# Designing an antibody Fv against an archaeal HAD hydrolase family protein

The target is a HAD hydrolase family protein from Archaea: MDLNSIPEKKGRVDQSRKCFLDNNKIMMVITDVDGVLTDGSMYYSENGELLKCFSTRDGMGFELLRMNNIIPVIITKENSRIVLSRAAKISVEEVHVGITDKLLKGLEIMNKYDIKAQNVAFIGDDINDLSLLEVVGFPCCPDDAEDLVKNKVKYICERKGGHGAFRELVNMIIWSNESKN

The starting antibody Fv, numbered sequentially along each chain, is: VH: EVQLQESGPSLVKPSQTLSLTCSVTGDTDKKYAWSWIRKFPGNKLEYMGYIRYNGNTNYHPSLKSRISITRDTSKNQYYLQLNSVTTEDTATYYCARYSGEYWGQGTSVTVSS VL: DIVLTQSPATLSVTPGDSVSLSCRASQSVSIDLHWYQQKSHESPRLLIKYANVLDSGIPSRFSGSGSGTDFTLSINSVETEDFGMYFCQQNFARPDTFGGGTKLEIK

The two are predicted to dock like this:
């Protein structure tokens, strides 16, 4: 059985997404947390948020980005010590919590690394992500993102937030970069 | 707080190499890019080039054949070398963080015999 | 190179006046246009980043507007400390460039 004859999974790559990625190398991936790295569930006690549930698939996604010299960035509105702890475990140095203006923060980070917006992917899920989604070269969202977000992105993931949507984006980017070698 | 200070000679002879040092304190991040900018007599500013955290540089095309920007990350120092200087290189030289929020005080360099 | 043309070259005003300084790019720089102030014997100071965002600690009498090729720095009610040079700078395309500057001086 020739393993090289196994066809690519239909629906992972379409022509307009492939065309953009073929012409624009992604050098930075920005992600939201709630609704992207999590399913958006909130586990509260009297003392505030108690837990977040992250996917191990997404954790490996961050390592894959670093191995490919792509800068991973976390930007979240919530000022969360849980997010800081998760970022430390998965070695994400660009973690930004308590951020009310994601566009400004995104622009500051892009400028810090001298990376143009056309070389940036951002995956977000809700209306507070729209201003940054409209600026980056490759805006994306999970399958369960808000409809207004879905109408503005270049790629709607097949997977949902907290269930591999971030990893799906990472795999697509890395596969595109390897095909150009 | 991030602070930058330029140091080096104030007088350089034509055809020699101008060498300047930018010493940075208060930078705990170590991922920023750092720039060299000069102001000519007559208040014209020129963006000479910058060095990214990974060591990659960008130079103004008119300077590319004679400019070098390097670093010592252990000392948090950034270096400008400009070869084969002429009197047209007389200027005030600044180092700055690429994002523009932090600048050194500047150092005046005169090129003359 | 993207050429930034600033006008006027000199602007003479009385404290309390409101003024606008122009920067025109030879091609689009999107919102990657930043404004600096430089007073005599001082280093440049970032005022406005990304066309319209005040840097930390900049007085609210400063504001910026524009995108693409045409940009404006506005000062509402000029104060005596505002006199000096003003430069626009773009980092949209390499090489990064500065405008020629506008001198704001007392009338």
């Amino acid at each position: 059985m020739d393993l090289n004859s196994i066809p690519e999974k239909k629906g992972r790559v379409d022509q307009s997404r492939k065309c953009f990625l073929d012409n624009n190398k992604i050098m930075m991936v920005i992600t939201d947390v709630d609704g992207v790295l999590t399913d958006g569930s909130m586990y509260y006690s009297e003392n505030g948020e108690l837990l977040k549930c992250f996917s191990t698939r997404d954790g490996m996604g961050f390592e894959l980005l670093r191995m490919n010299n792509i800068i991973p960035v976390i930007i979240t509105k919530e000022n969360s010590r849980i997010v800081l702890s998760r970022a430390a475990k998965i070695s994400v140095e660009e973690v930004h919590v308590g951020i009310t203006d994601k566009l400004l923060k995104g622009l500051e980070i892009m400028n810090k690394y001298d990376i143009k917006a056309q070389n940036v992917a951002f995956i977000g899920d809700d209306i507070n992500d729209l201003s940054l989604l409209e600026v980056v070269g490759f805006p994306c969202c999970p399958d369960d993102a808000e409809d207004l977000v879905k109408n503005k992105v270049k790629y709607i993931c097949e997977r949902k937030g907290g269930h591999g949507a971030f990893r799906e984006l990472v795999n697509m980017i890395i596969w595109s970069n390897e095909s150009k070698n | 707080e991030v602070q930058l200070q330029e140091s080096g000679p104030s007088l350089v002879k034509p055809s020699q190499t101008l060498s300047l040092t930018c010493s940075v304190t208060g930078d705990t991040d170590k991922k920023y890019a750092w720039s060299w900018i000069r102001k000519f007599p007559g208040n014209k500013l020129e963006y000479m080039g910058y060095i990214r955290y990974n060591g990659n540089t960008n130079y103004h095309p008119s300077l590319k054949s004679r400019i070098s920007i390097t670093r010592d990350t252990s000392k948090n120092q950034y270096y400008l070398q400009l070869n084969s200087v002429t009197t047209e290189d007389t200027a005030t030289y600044y180092c700055a963080r690429y994002s523009g929020e932090y600048w050194g005080q500047g150092t005046s360099v005169t090129v003359s015999s | 190179d993207i050429v930034l043309t600033q006008s006027p070259a000199t602007l003479s005003v009385t404290p309390g006046d409101s003024v606008s300084l122009s920067c025109r790019a030879s091609q689009s720089v999107s919102i990657d246009l930043h404004w600096y102030q430089q007073k005599s014997h001082e280093s440049p100071r970032l005022l406005i980043k990304y066309a319209n965002v005040l840097d930390s600690g900049i007085p609210s009498r400063f504001s910026g507007s524009g995108s693409g090729t045409d940009f404006t720095l506005s000062i509402n009610s000029v104060e005596t400390e505002d006199f000096g040079m003003y430069f626009c700078q773009q980092n949209f395309a390499r090489p990064d460039t500065f405008g020629g500057g506008t001198k704001l001086e007392i009338k």

All structures here are computed, and the effects on binding are estimates that no experiment has tested.

## Around target Asn111, Tyr113 and Lys116

What would you expect from glycine in place of heavy Ser99, together with leucine in place of light Asp55? The serine, in CDR-H3, only grazes target Asn111, and the aspartate, in CDR-L2, has no lasting contact with the target.

Predicted binding is about the same, so the starting Fv remains the working design. The glycine still grazes Asn111 and the leucine finds no partner, which probably explains the indifference. Elsewhere, light Arg94 gains a hydrogen bond to the backbone of target Asp114, while light Ile31 leaves target Leu107.

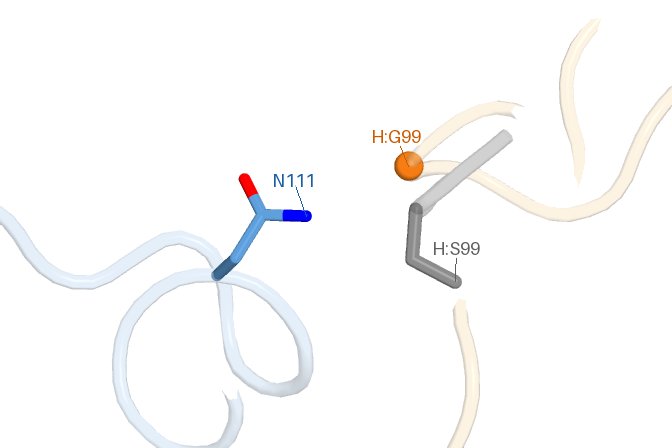
Glycine in place of heavy Ser99 near target Asn111, with the old side chain gray, the new residue orange and the target blue. Each close-up shows one of several predicted models, with close polar atoms joined by dashes; the discussion ignores those that don't recur across predictions.

Heavy Tyr53 in CDR-H2 rests against target Tyr113, and light Phe92 in CDR-L3 makes a backbone hydrogen bond to target Lys116. Would you expect harm from isoleucine in place of Tyr53 and glutamine in place of Phe92?

Yes, the predicted harm is large. The variant cannot be placed reliably on the target, so its contacts are unknown. Losing the contact between the two tyrosines may matter, but either change could be responsible.

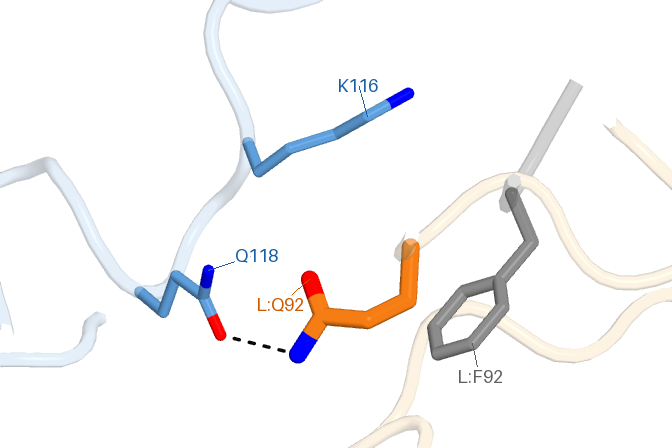
Glutamine in place of light Phe92, with target Lys116 and Gln118.

## CDR-H1 and the surface around target Lys112

Is predicted binding tighter or looser with glutamate in place of heavy Tyr32 and tyrosine in place of heavy Asn56? Tyr32 in CDR-H1 lies against target Lys112, while Asn56 in CDR-H2 has no steady partner.

Much looser, by prediction, and no trustworthy complex emerges. Glutamate beside lysine looks attractive, but a lysine also has a long hydrocarbon stem, which a ring may cover better.

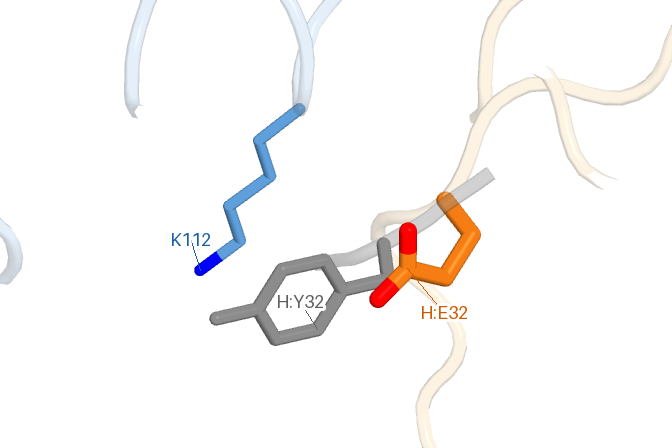
Glutamate in place of heavy Tyr32, with target Lys112.

Heavy Lys31 forms a salt bridge with target Glu93 and leans on target Tyr113, while heavy Ser99 brushes target Asn111. What do you expect from tyrosine in place of each?

Binding is expected to weaken greatly. Heavy Tyr31 hydrogen-bonds to Glu93 and meets target Lys112, and heavy Tyr99 settles against Asn111. Light Tyr50 gains a hydrogen bond to Asn111, and heavy Asp29 no longer sits near the like charge of target Glu94. These apparent gains may not repay the lost salt bridge, though the two changes cannot be separated.

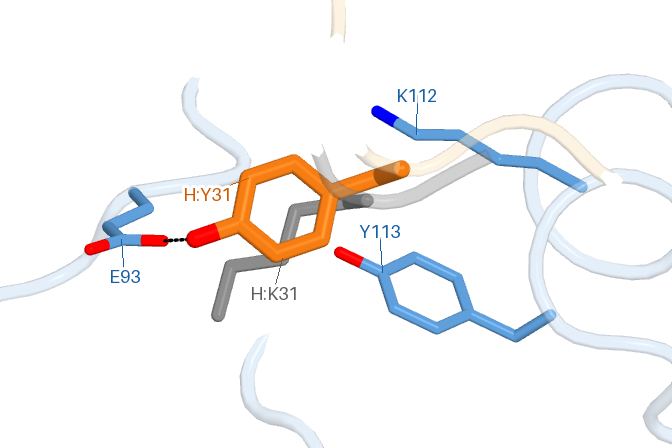
Tyrosine in place of heavy Lys31, with target Glu93, Lys112 and Tyr113.

Would serine in place of heavy Tyr32 and aspartate in place of light Asn91 damage predicted binding? The tyrosine covers target Lys112. The asparagine, in CDR-L3, hydrogen-bonds to target Asn111 and, through its backbone, to target Lys116.

Yes, severely, in the prediction. With no dependable structure, we can only infer why: serine is too small to replace a ring, and aspartate exchanges a hydrogen bond donor for a negative charge.

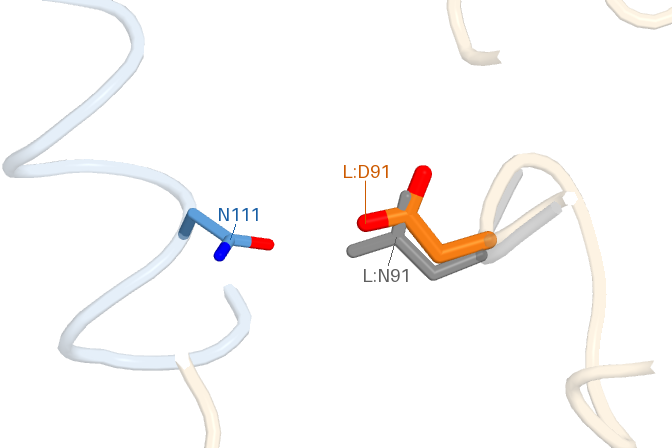
Aspartate in place of light Asn91 near target Asn111, with the variant laid onto the working design's pose.

Heavy Ala33 just reaches target Lys112, and heavy Tyr50 in CDR-H2 both touches and hydrogen-bonds to target Asp114. Is a variant with glutamine in place of Ala33 and lysine in place of Tyr50 expected to be tighter or looser than the working design?

It is modelled as far looser. Yet the glutamine hydrogen-bonds to the backbone of target Asn111 and contacts Asp114, and the lysine forms a salt bridge with Asp114. These contacts do not explain the loss.

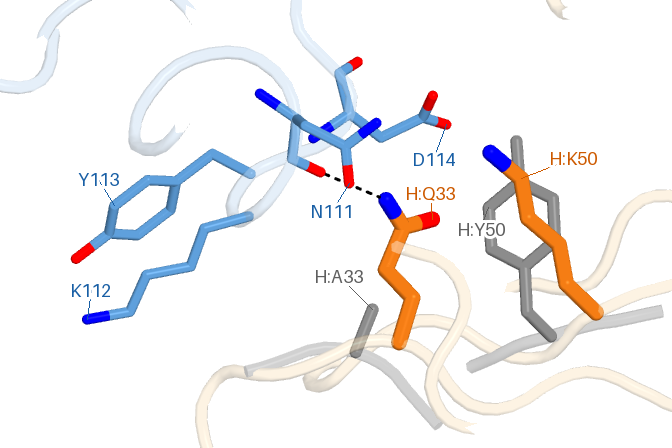
Glutamine in place of heavy Ala33 and lysine in place of heavy Tyr50, with target Asn111, Lys112, Tyr113 and Asp114.

## CDR-L2 and the target's helical leucines

Light Tyr50 in CDR-L2 lies across target Leu104 and Leu107 and hydrogen-bonds to the latter's backbone. The backbone of light Phe92 holds target Lys116. How would you expect binding to respond to asparagine in place of Tyr50 and methionine in place of Phe92?

Predicted binding falls sharply. The asparagine touches Leu107 and hydrogen-bonds to target Asn111 but misses Leu104, and the methionine only skims target Lys116 and Gln118. The heavy chain also trades some close packing for hydrogen bonds. Poorer cover of the leucines and the lost bond to Lys116 are both plausible costs.

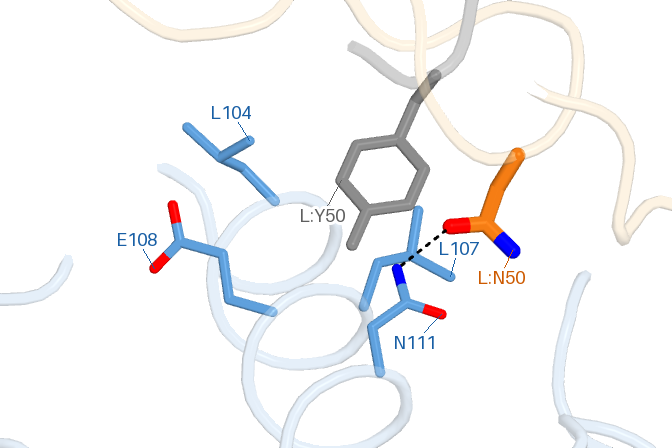
Asparagine in place of light Tyr50, with target Leu104, Leu107, Glu108 and Asn111.

Is histidine in place of heavy Asp29, with tryptophan in place of light Val53, expected to be detrimental? The aspartate, in CDR-H1, pairs with target Lys112 but sits near the like charge of target Glu94. The valine touches target Leu104.

Yes, it is predicted to be highly detrimental, and the binding arrangement becomes uncertain. Removing the repulsion also removes a salt bridge, and tryptophan may be too bulky for the valine's space.

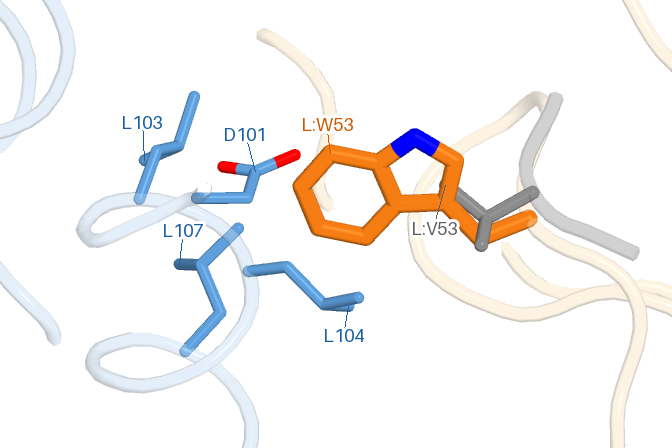
Tryptophan in place of light Val53, with target Asp101, Leu103, Leu104 and Leu107.

## The end of the target helix and the loop beyond

Would valine in place of heavy Tyr32 and isoleucine in place of light Phe92 tighten or loosen modelled binding? The tyrosine rests on target Lys112, and the phenylalanine's backbone bonds to target Lys116.

The computed result is much looser binding, without a credible placement. Charged, small polar and branched nonpolar replacements of heavy Tyr32 have all fared badly. That suggests its ring matters, although each comes with a second change.

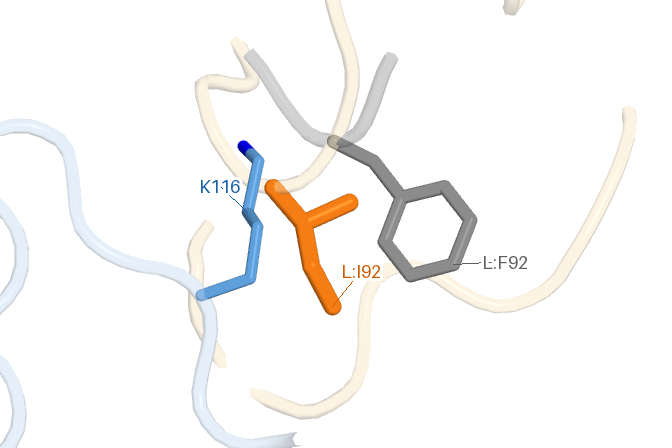
Isoleucine in place of light Phe92, with target Lys116.

What would you predict for aspartate in place of heavy Lys31 and tyrosine in place of heavy Ala33? The lysine pairs with target Glu93 and touches target Tyr113, while the alanine makes glancing contact with target Lys112.

Expected binding is far weaker, and the complex is too uncertain to read. A likely contributor is the charge reversal, which would turn attraction to Glu93 into repulsion. The added bulk at heavy position 33 may also cost something.

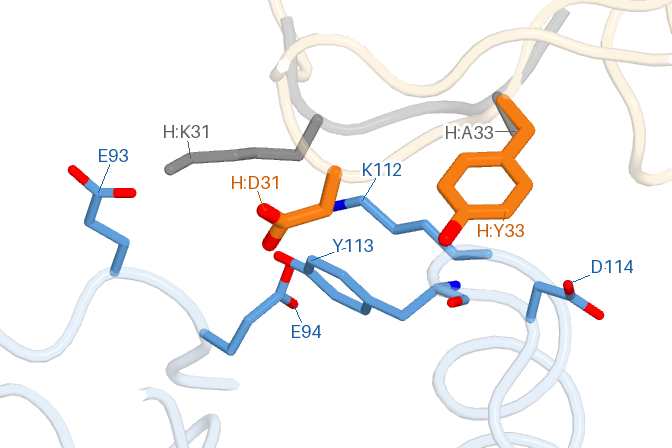
Aspartate in place of heavy Lys31 and tyrosine in place of heavy Ala33, laid onto the working design's pose, with target Glu93, Glu94, Lys112, Tyr113 and Asp114.

Heavy Tyr98 in CDR-H3 presses against target Asn111, and light Asn91 hydrogen-bonds to that residue and to target Lys116. Does computed binding suffer with tryptophan in place of Tyr98 and valine in place of Asn91?

Yes, it is predicted to suffer greatly, with no reliable structure to inspect. The larger ring might crowd Asn111, and valine's side chain cannot hydrogen-bond to it.

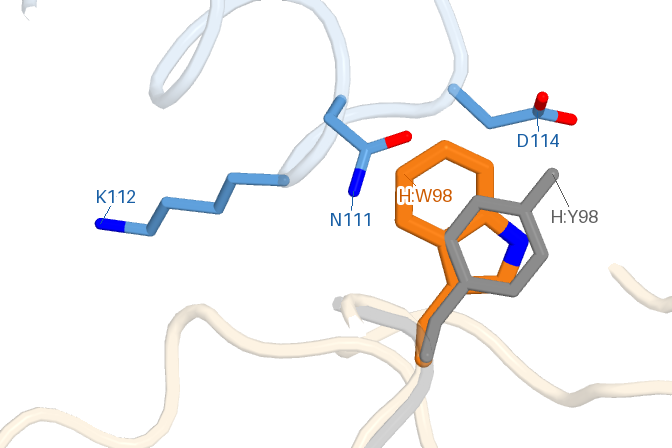
Tryptophan in place of heavy Tyr98, laid onto the working design's pose, with target Asn111, Lys112 and Asp114.

Is modelled binding tighter or looser with tyrosine in place of heavy Ala33 and lysine in place of heavy Tyr50? Recall that the alanine grazes target Lys112, while Tyr50 touches and hydrogen-bonds to target Asp114.

It is predicted to be looser, though less drastically than when glutamine accompanies the same lysine. The new ring lies against target Tyr113 and Asp114, and the lysine forms a salt bridge with Asp114. However, heavy Arg52 loses its own bridge to Asp114, and heavy Tyr53 leaves Tyr113. Despite some added light chain contacts, the newcomers seem to displace useful interactions.

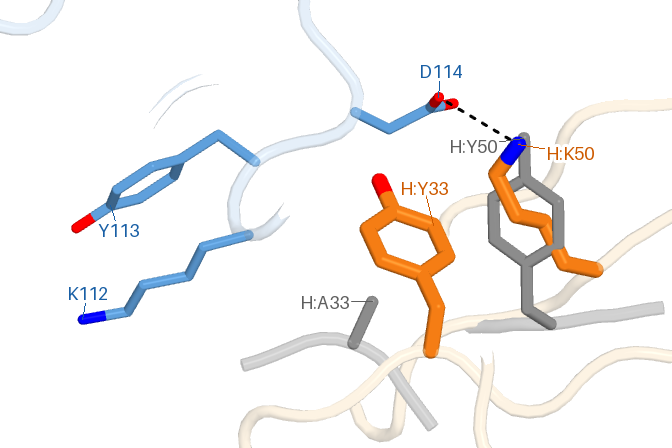
Lysine in place of heavy Tyr50 and tyrosine in place of heavy Ala33, with target Lys112, Tyr113 and Asp114.

What do you expect if tyrosine in place of heavy Ala33 comes instead with methionine in place of heavy Tyr53? The alanine sits at the edge of target Lys112, and Tyr53 rests on target Tyr113.

Modelled binding is much weaker, with no convincing fit. Every variant that enlarges heavy Ala33 has lost ground, suggesting that small size suits this position, though none tests it alone.

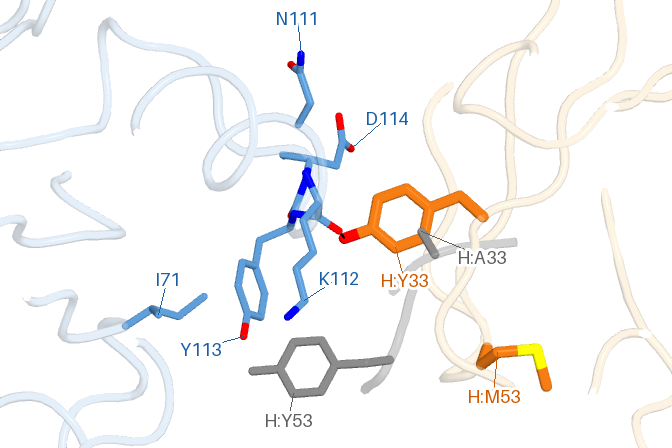
Tyrosine in place of heavy Ala33 and methionine in place of heavy Tyr53, with target Ile71, Asn111, Lys112, Tyr113 and Asp114.

Heavy Asn58 in CDR-H2 lightly brushes target Asp114, and heavy Tyr98 lies against target Asn111. Would you expect harm from glutamate in place of Asn58 and glutamine in place of Tyr98?

No, the pair is predicted to help, and both changes enter the working design. The glutamate remains peripheral, while the glutamine contacts both Asn111 and target Lys112. Heavy Ala33 gains a backbone-to-backbone hydrogen bond with Lys112, heavy Arg52 bonds to the backbone of Asp114, and light Ile31 reaches target Leu103. Heavy Asp29 also escapes the like charge of target Glu94.

In exchange, heavy Tyr50 loses its hydrogen bond to Asp114, and light Lys49 its salt bridge with target Glu108. The slimmer glutamine may let the heavy chain settle closer, but the credit belongs to the pair.

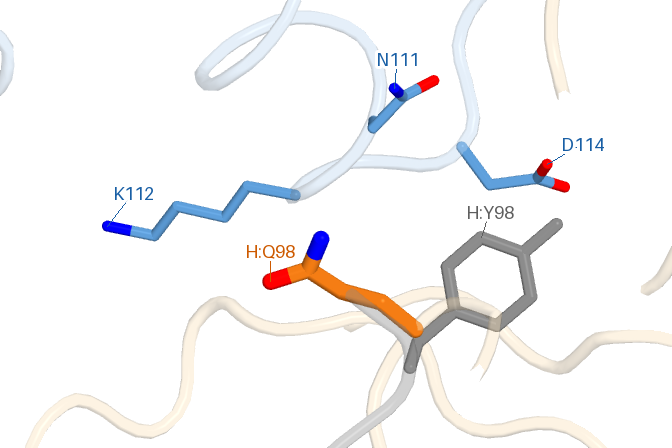
Glutamine in place of heavy Tyr98, with target Asn111, Lys112 and Asp114.

## The light chain beside target Leu107 and Val135

In this working design, light Asp32 in CDR-L1 touches target Leu107 and hydrogen-bonds to target Asn111, while light Phe92 rests on target Val135. Is binding expected to be tighter or looser with glutamine in place of Asp32 and lysine in place of Phe92?

Tighter, by prediction, and both changes are kept. The glutamine stays against Leu107 without bonding to Asn111, and the lysine only grazes target Lys116. Light Tyr50 also gives up a hydrogen bond to Asn111, while heavy Ser99 gains one. Heavy Ala33 now meets target Tyr113, and heavy Arg52 reaches target Met27.

A neutral side chain may suit the leucine better than a charged one, though neither change is isolated. Light position 92 apparently needs no ring here, a reason for caution in blaming it for earlier losses.

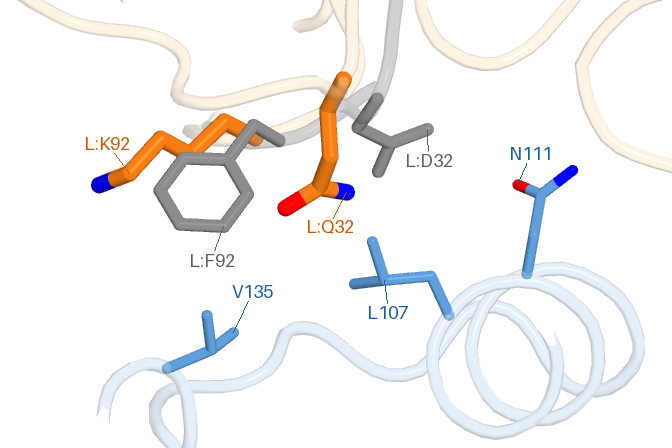
Glutamine in place of light Asp32 and lysine in place of light Phe92, with target Leu107, Asn111 and Val135.

## The whole interface

The best design carries heavy Glu58 and Gln98 with light Gln32 and Lys92. Its interface is confidently modelled, and it is predicted to bind far better than the start.

Its sequence is: VH: EVQLQESGPSLVKPSQTLSLTCSVTGDTDKKYAWSWIRKFPGNKLEYMGYIRYNGNTEYHPSLKSRISITRDTSKNQYYLQLNSVTTEDTATYYCARQSGEYWGQGTSVTVSS VL: DIVLTQSPATLSVTPGDSVSLSCRASQSVSIQLHWYQQKSHESPRLLIKYANVLDSGIPSRFSGSGSGTDFTLSINSVETEDFGMYFCQQNKARPDTFGGGTKLEIK

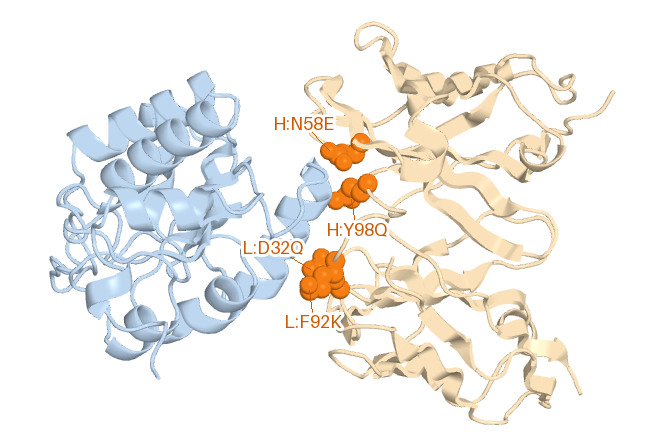
The final complex, with the target pale blue, the binder pale orange and the side chains that differ from the start as orange spheres.

The predictions favor a binder that grips the end of the target helix and the following loop with complementary charges. Heavy Lys31 pairs with target Glu93, heavy Asp29 with target Lys112, heavy Arg52 and light Arg94 with target Asp114, and light Asp96 with target Lys116. Rings supply cover: heavy Tyr32 on target Lys112, heavy Tyr53 on target Tyr113, heavy Tyr50 on target Asp114, and light Tyr50, helped by light Ile31, on the helical leucines.

Near target Asn111, the predictions favor modest, neutral polar side chains: glutamine at heavy 98 and light 32, serine at heavy 99 and asparagine at light 91. Although all the evidence comes from paired changes, it argues against enlarging heavy Ala33, removing those rings, giving up the CDR-H1 salt bridges or crowding target Asn111.